# Mutating a minibinder against a tail protein

The target is the tail protein of Candidatus Desulfatibia profunda.

Target sequence: MVDYGLKIFDASGSITLDVADKISRLRYSNEVAAGVSSNTTLSDIDGLSSVEISVAIENTVAGSKCSHLFTRSGTIVTWTSQDGVTYNPADSLLFLFLYT

Starting binder sequence: GEKRFYKFPDDDEPIEVEIEIYDDNSADIIARKGDKEIFFRAKASSRKILDFVILKMIAIALYYLKDEKFKEKIINLMLQ

Predicted complex (target, then binder):
Amino acid sequence: MVDYGLKIFDASGSITLDVADKISRLRYSNEVAAGVSSNTTLSDIDGLSSVEISVAIENTVAGSKCSHLFTRSGTIVTWTSQDGVTYNPADSLLFLFLYT
Amino acid sequence: GEKRFYKFPDDDEPIEVEIEIYDDNSADIIARKGDKEIFFRAKASSRKILDFVILKMIAIALYYLKDEKFKEKIINLMLQ
Repeated sequence: MVDYGLKIFDASGSITLDVADKISRLRYSNEVAAGVSSNTTLSDIDGLSSVEISVAIENTVAGSKCSHLFTRSGTIVTWTSQDGVTYNPADSLLFLFLYT
Repeated sequence: GEKRFYKFPDDDEPIEVEIEIYDDNSADIIARKGDKEIFFRAKASSRKILDFVILKMIAIALYYLKDEKFKEKIINLMLQ
């Protein structure tokens, strides 16, 4: 076993925190531009549990960056760019995982 | 919302993680090492799901803050 600072991997490189293996499947991903807000419909997620994750990607504008607010209502998923009041809006990576 | 702070030792600079959790099962996660920073937002269907995702995001942030290839690394870690 190789001991990294996080102690999450065992010697074979397997993750000891086994969340993804038991409870999630990637259903949707996208890359969306700072300042652009929109939505899409994923009819097949109705009634299923999920998590909507956004990750800020560094853009050319300096300062604190804030990723899109990525949310779900029923089968409609929406990403809303930060308005630039407290934080600079960022390009974002979007991920939606389904849970059983 | 509820705030959590973590400080992880590292070889040259500590990694600092701030998490803010809201009543709607959403969270903002900011991790920083020196000049590098990564920001996540998550919204989950339940608090149980949110708690697991927070742990995953912390792990991803710690790996990212040691590597310059942010986008490809994040995608690969998310798929694990």

All structures and binding effects here come from computation, not measurement.

## F52→E, N76→E, L77→V and M78→F

Let's talk about these helix mutations. Binder F52 initially touches target V19, M78 lies against target I53, F95 and F97, and N76 and L77 have no steady contacts. Together, the mutations are predicted to help binding, and this variant becomes the parent sequence.

The pose shifts, and E52 leaves target V19. F78 packs against target I53 and F97 and makes a backbone hydrogen bond to target S24. An aromatic ring may suit this hydrophobic patch, though its contribution is not isolated.

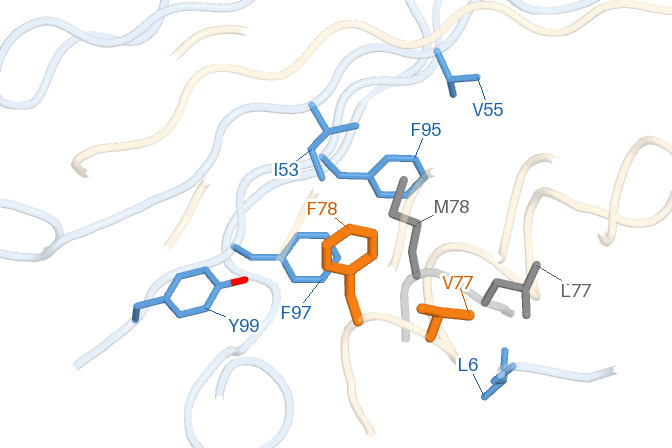
M78→F and L77→V near target I53, F95 and F97, with old side chains gray, new ones orange and target residues blue. Only one of the repeated predictions is pictured each time, with dashes for its possible hydrogen bonds; the text counts only contacts that most of the models share.

## K43→M, V53→A and Y63→I

Binder K43 pairs backbones with target E52 and touches target T71, V53 contacts target V51 and I53, and Y63 has no steady partner. Predicted consequence of these mutations: roughly preserved binding. The parent sequence stays.

M43 keeps both contacts, while A53 retains only target V51. Binder M57 now reaches target I53, perhaps compensating.

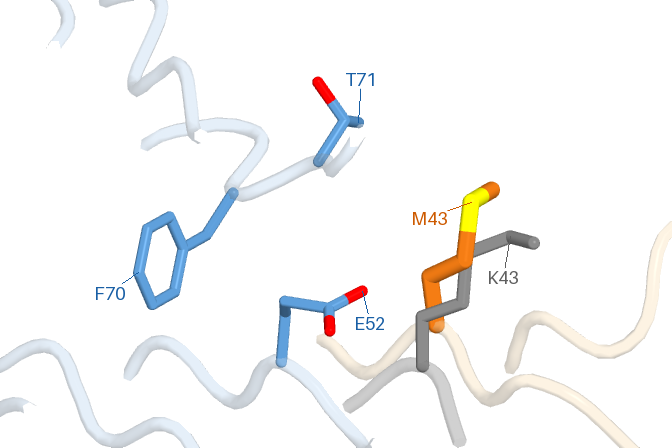
K43→M beside target E52, F70 and T71.

## F8→I, R41→K, K43→S and K71→E

Binder F8 grazes target Y4, R41 hydrogen-bonds to target S54 and S67, K43 pairs with target E52, and K71 forms a salt bridge with target E31. In this variant, predicted recognition of the target is far poorer.

No reliable pose emerges. Repulsion between binder E71 and target E31 is one possible cause.

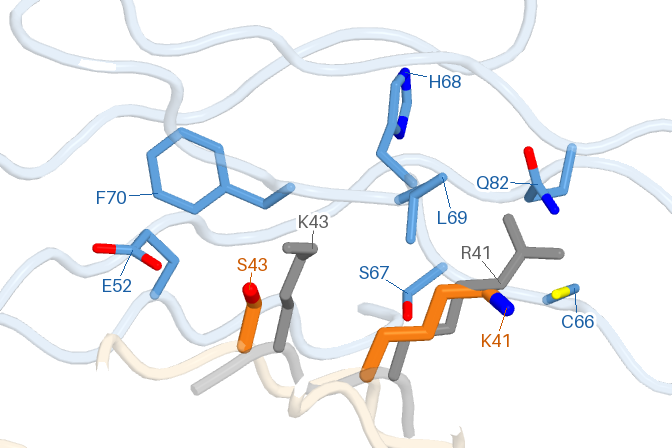
R41→K and K43→S near target E52, S67 and L69.

## F39→Y, K43→R and I75→L

Let's talk about mutating binder F39, which rests on target C66 and S67, K43, which pairs with target E52, and I75, which touches target F95. The combination hurts modelled binding.

Y39 and R43 keep those contacts, but L75 only brushes target L26 and F95. Leucine's different branching may loosen the packing.

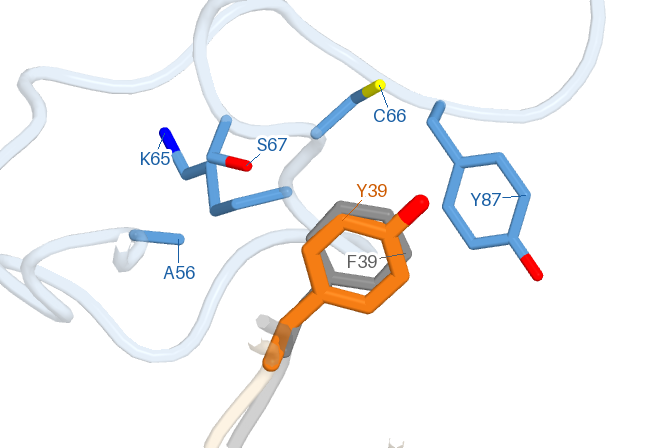
F39→Y beside target A56, C66 and S67.

## Y6→E, D10→I, A44→S and E52→V

Binder Y6 touches target I8 and A44 touches target V51, while D10 and E52 lack steady contacts. Computed consequence: greatly weakened binding.

The complex cannot be modelled confidently. Serine's hydroxyl may be poorly suited to hydrophobic target V51.

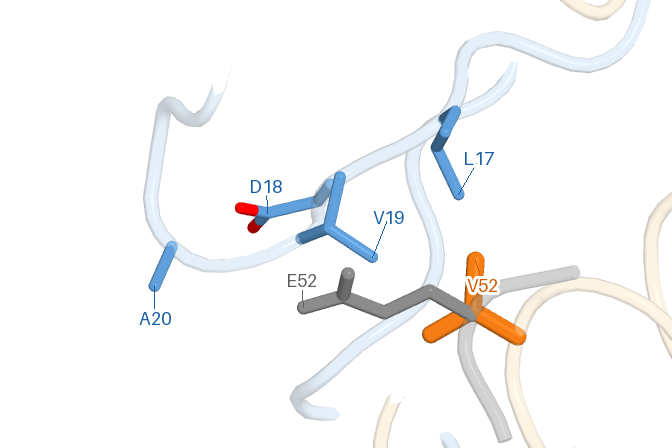
E52→V near target L17, V19 and A20.

## I38→L, F40→W and F70→Y

Binder I38, F40 and F70 all cluster on target V55. With these mutations, recognition is predicted to be much poorer.

Of these, only W40 still holds target V55, and neighboring binder F39 loses its backbone bond to target A56. Reshaping the cluster probably disturbs the strand pairing.

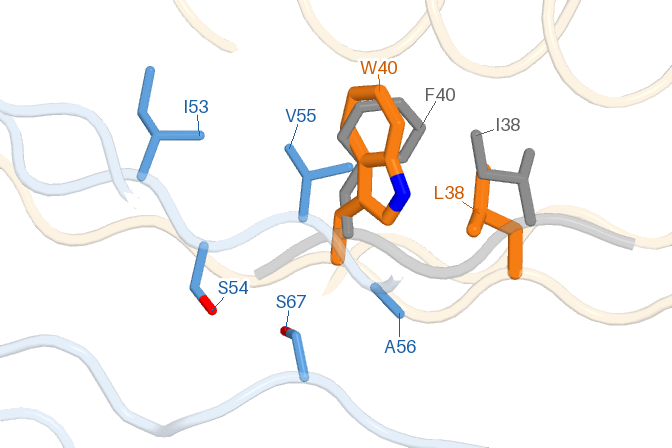
F40→W and I38→L around target V55 and A56.

## I38→Y, K43→F and F78→I

Let's talk about replacing binder I38, on target V55, K43, beside target E52 and T71, and F78, on target I53 and F97. This severely hurts predicted binding.

No dependable pose results. Tyrosine may crowd the strand, and isoleucine may underfill the space left by binder F78.

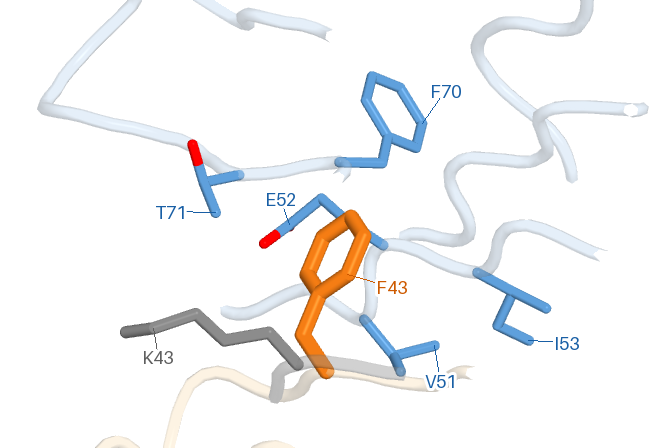
K43→F, overlaid on the parent pose, near target E52 and T71.

## F39→T, R41→L and K73→M

Binder F39 covers target C66 and S67, R41 hydrogen-bonds to the backbone of target S67, and K73 has no steady contact. Expected consequence of the mutations: weakened binding.

Backbone pairing with target A56 and S54 survives, but those side-chain contacts vanish. The strand seems to need more than its backbone bonds.

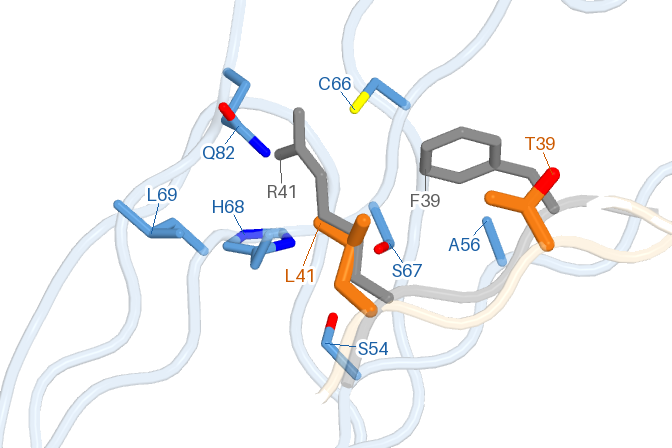
R41→L and F39→T near target S54, A56, C66 and S67.

## Y22→F, D67→Y and V77→L

Binder Y22, on a strand, and D67 and V77, on helices, make no steady target contacts. In this variant, predicted recognition is better, and it becomes the parent sequence, restoring the original L77.

The new residues make no steady contacts either, so direct interactions do not explain the gain.

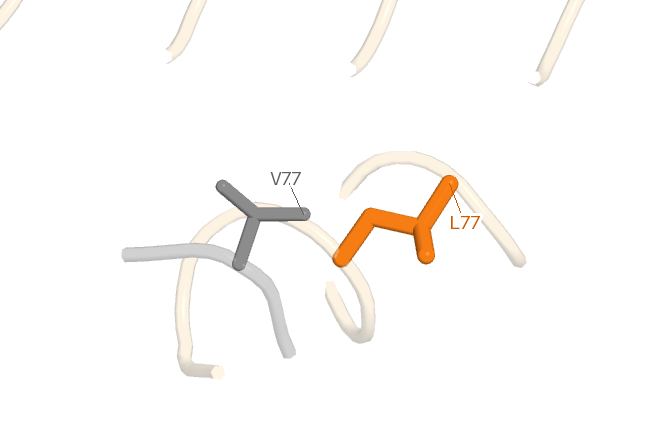
V77→L, with the old binder overlaid on the new pose and no target residue close enough to draw.

## S45→D, L62→F and I74→A

Let's talk about mutating binder S45, a loop residue hydrogen-bonded to target S50, L62, currently without a steady partner, and I74, on target F95. Computed binding suffers greatly.

The pose shifts. D45 adds a salt bridge to target R72 and F62 reaches target I8, but A74 loses target F95. The new contacts may not repay the lost helix packing.

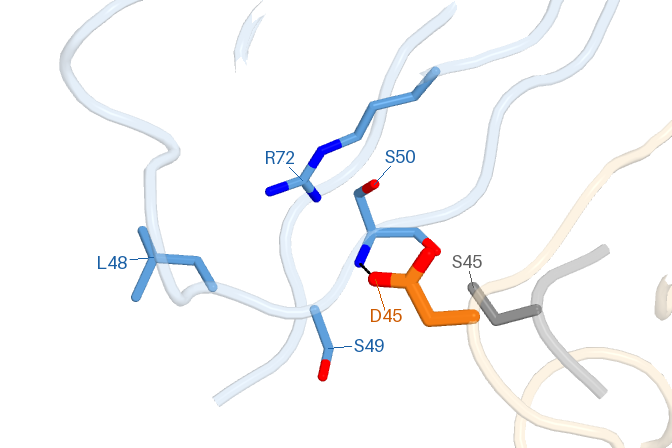
S45→D beside target S49, S50 and R72.

## E37→F, I38→V and A44→V

Along the binder's pairing strand, E37 hydrogen-bonds to target N59, I38 touches target V55, and A44 touches target V51. Predicted consequence: much weaker binding.

With no trustworthy pose, the cause is uncertain. Phenylalanine cannot make glutamate's side-chain hydrogen bonds, and valine may crowd position 44.

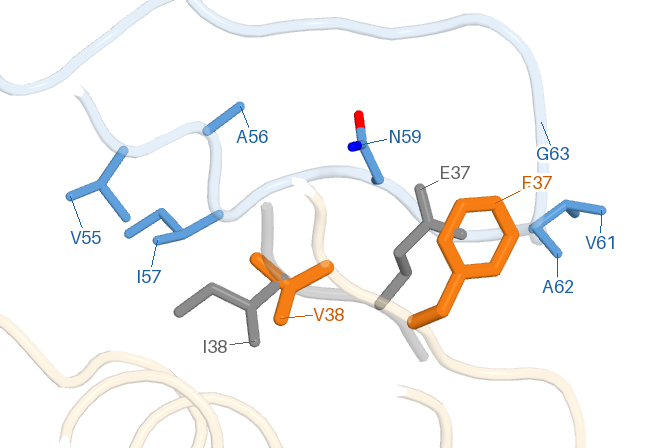
E37→F and I38→V, overlaid on the parent pose, near target V55 and N59.

## Y64→H, I74→N and I75→V

Binder Y64 hydrogen-bonds to the backbone of target I57, while I74 and I75 press against target F95. In this variant, modelled recognition is far poorer.

The binder adopts a different pose, with H64 grazing target K22 and neither N74 nor V75 in steady contact. Losing hydrophobic bulk here plausibly releases the helix.

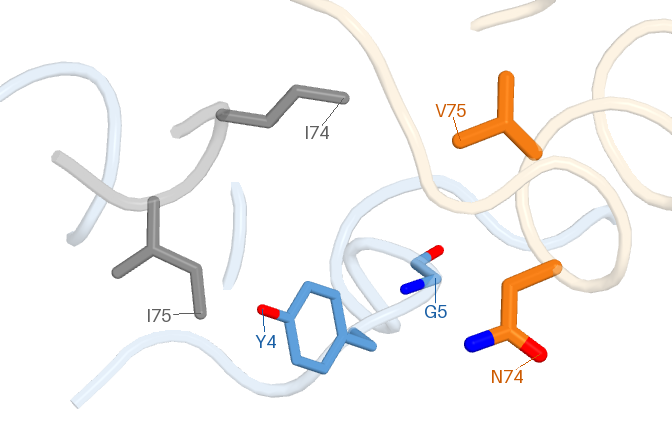
I74→N and I75→V near target Y4 and G5, with the old binder overlaid on the new pose.

## E37→F, A42→P, M57→R and K71→S

Let's talk about changing binder E37, bonded to target N59, A42 and M57, both grazing target I53, and K71, paired with target E31. This is predicted to hurt binding badly.

No convincing pose appears. Proline may disrupt the strand, and serine cannot form the salt bridge.

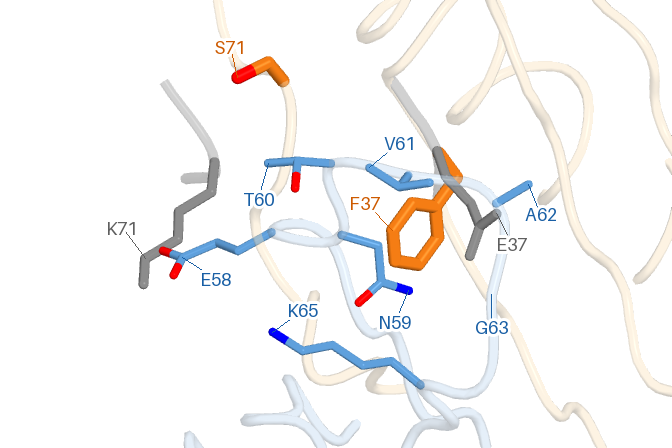
E37→F and K71→S, overlaid on the parent pose, with target E58, N59 and V61.

## R41→N, E52→D, V53→G and Y64→F

Binder R41 contacts target S54, S67 and L69, and binder E52 brushes target Y99. V53 rests on target V51 and I53, and Y64 bonds to target I57. Computed consequence: binding is about preserved, and the parent sequence stays.

In a shifted pose, N41 hydrogen-bonds to target S54, S67 and H68, D52 bonds to target Y99, and F64 touches target L93. These contacts may offset the packing lost with glycine.

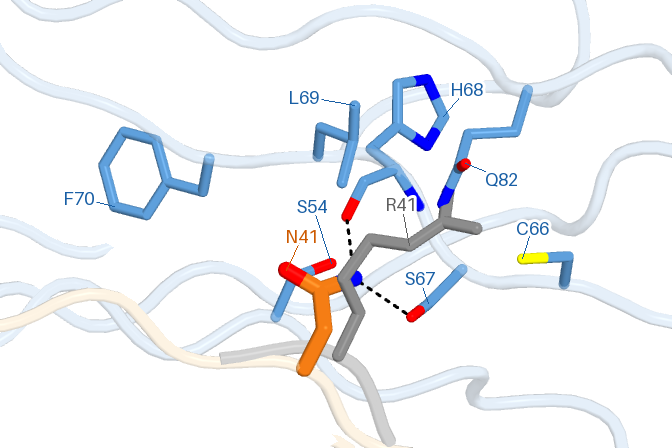
R41→N beside target S54, S67 and H68.

## F40→A, K43→Y, K71→H and F78→Y

Binder F40 touches target V55, K43 pairs with target E52, K71 bridges to target E31, and F78 covers target I53, F95 and F97. Here, predicted recognition is much poorer.

The pose shifts. A40 keeps target V55 and Y43 adds target L69 and T71, but H71 loses the salt bridge and Y78 trades target I53 and F95 for L26. The helix may be less well anchored.

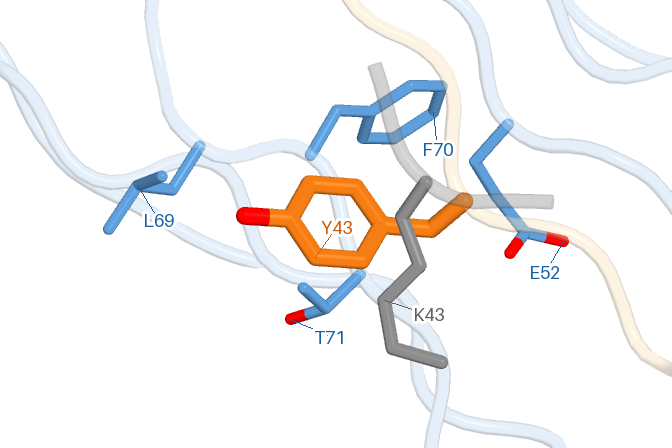
K43→Y near target E52, L69 and T71.

## I38→L, K43→R and S45→F

Let's talk about mutating binder I38, on target V55, K43, paired with target E52, and S45, against target S49 and S50. Expected binding falls sharply.

The binder's placement is unresolved. Phenylalanine may be too bulky where the loop meets the target backbone.

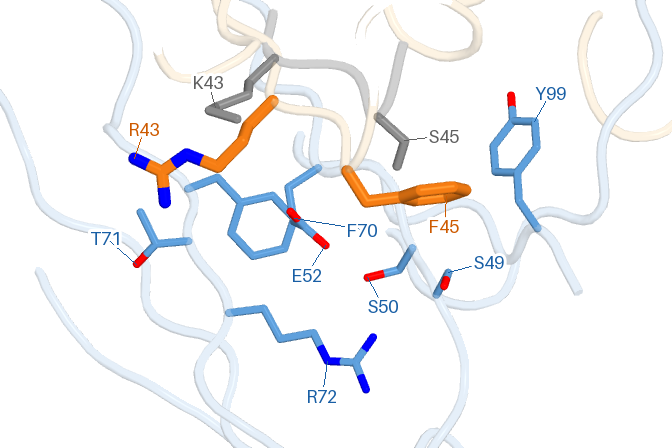
K43→R and S45→F near target S49, S50 and E52.

## R32→V, I38→L, A42→V and K71→R

Binder R32 has no steady contact, I38 touches target V55, A42 skims target V51 through I53, and K71 bridges to target E31. Modelled consequence: greatly weakened binding.

The pose shifts, V42 meets target I53, and L38 only grazes target V55 and A56. R71 lies against target I57 and L93 without the salt bridge, suggesting that geometry matters alongside charge.

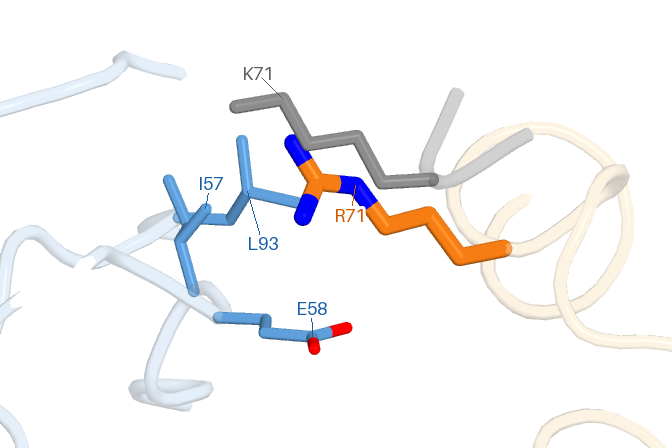
K71→R near target I57 and L93, with the old binder overlaid on the new pose.

## F39→V, A44→S, M57→R and K71→R

Binder F39 covers target C66 and S67, A44 touches target V51, M57 brushes target I53, and K71 pairs with target E31. In this variant, computed recognition is far poorer.

No reliable pose is found. Polar S44 and charged R57 may be unwelcome beside hydrophobic target residues.

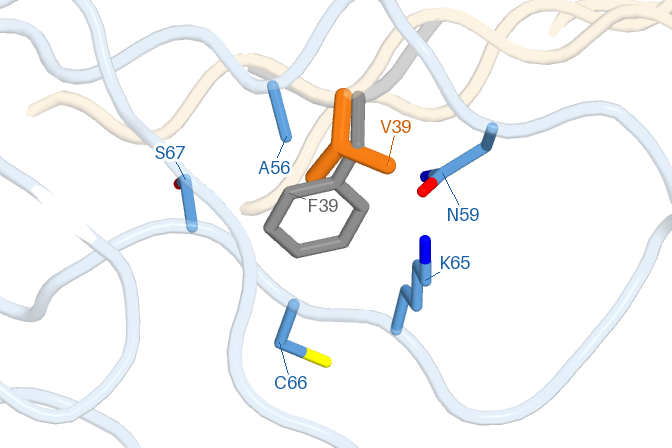
F39→V, overlaid on the parent pose, near target A56, C66 and S67.

## F39→S, A44→L and E52→F

Let's talk about replacing binder F39, on target C66 and S67, A44, on target V51, and binder E52, which grazes target Y99. This strongly hurts predicted binding.

The pose is again uncertain. Serine probably gives up the ring's packing, while leucine may overfill position 44.

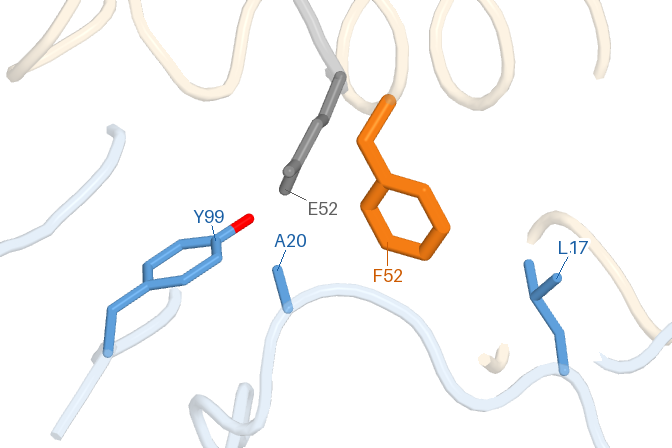
E52→F, overlaid on the parent pose, near target L17, A20 and Y99.

## The design with Y22→F, F52→E, D67→Y, N76→E and M78→F

The best design carries these mutations and is predicted to bind far better than the starting binder, with a confidently modelled interface.

Final sequence: GEKRFYKFPDDDEPIEVEIEIFDDNSADIIARKGDKEIFFRAKASSRKILDEVILKMIAIALYYLKYEKFKEKIIELFLQ

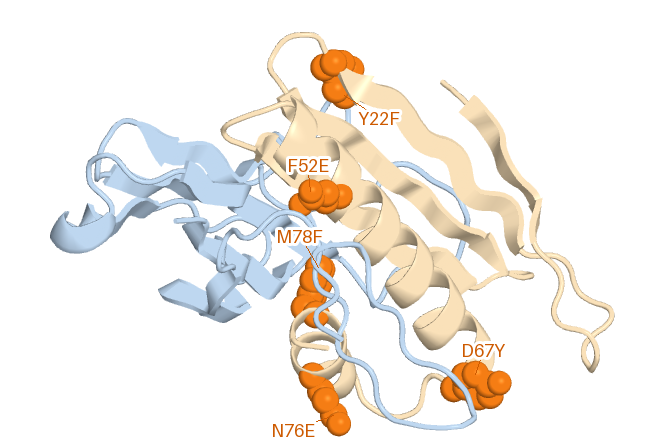
The whole final complex, with the target pale blue, the binder pale orange and side chains that differ from the start as orange spheres.

## What this target wants from a binder

The predictions favor a binder strand and adjoining loop, from E37 to S45, whose backbone pairs with target N59, A56, S54, E52 and S50. Along it, they favor hydrophobic I38 and F40 on target V55, aromatic F39 over target C66 and S67, a hydrogen-bonding side chain at 41, and small residues at 44 and 45.

On the binder's last helix, they favor hydrophobic I74 and I75 against target F95, aromatic F78 across target I53, F95 and F97, and K71 opposite target E31. Binder positions 43 and 53 tolerate some change.

Because the mutations come in groups, each preference is an inference. The predictions argue against reshaping binder I38, adding bulk or polarity at A44, trimming F39 or I74, and replacing K71, even with arginine.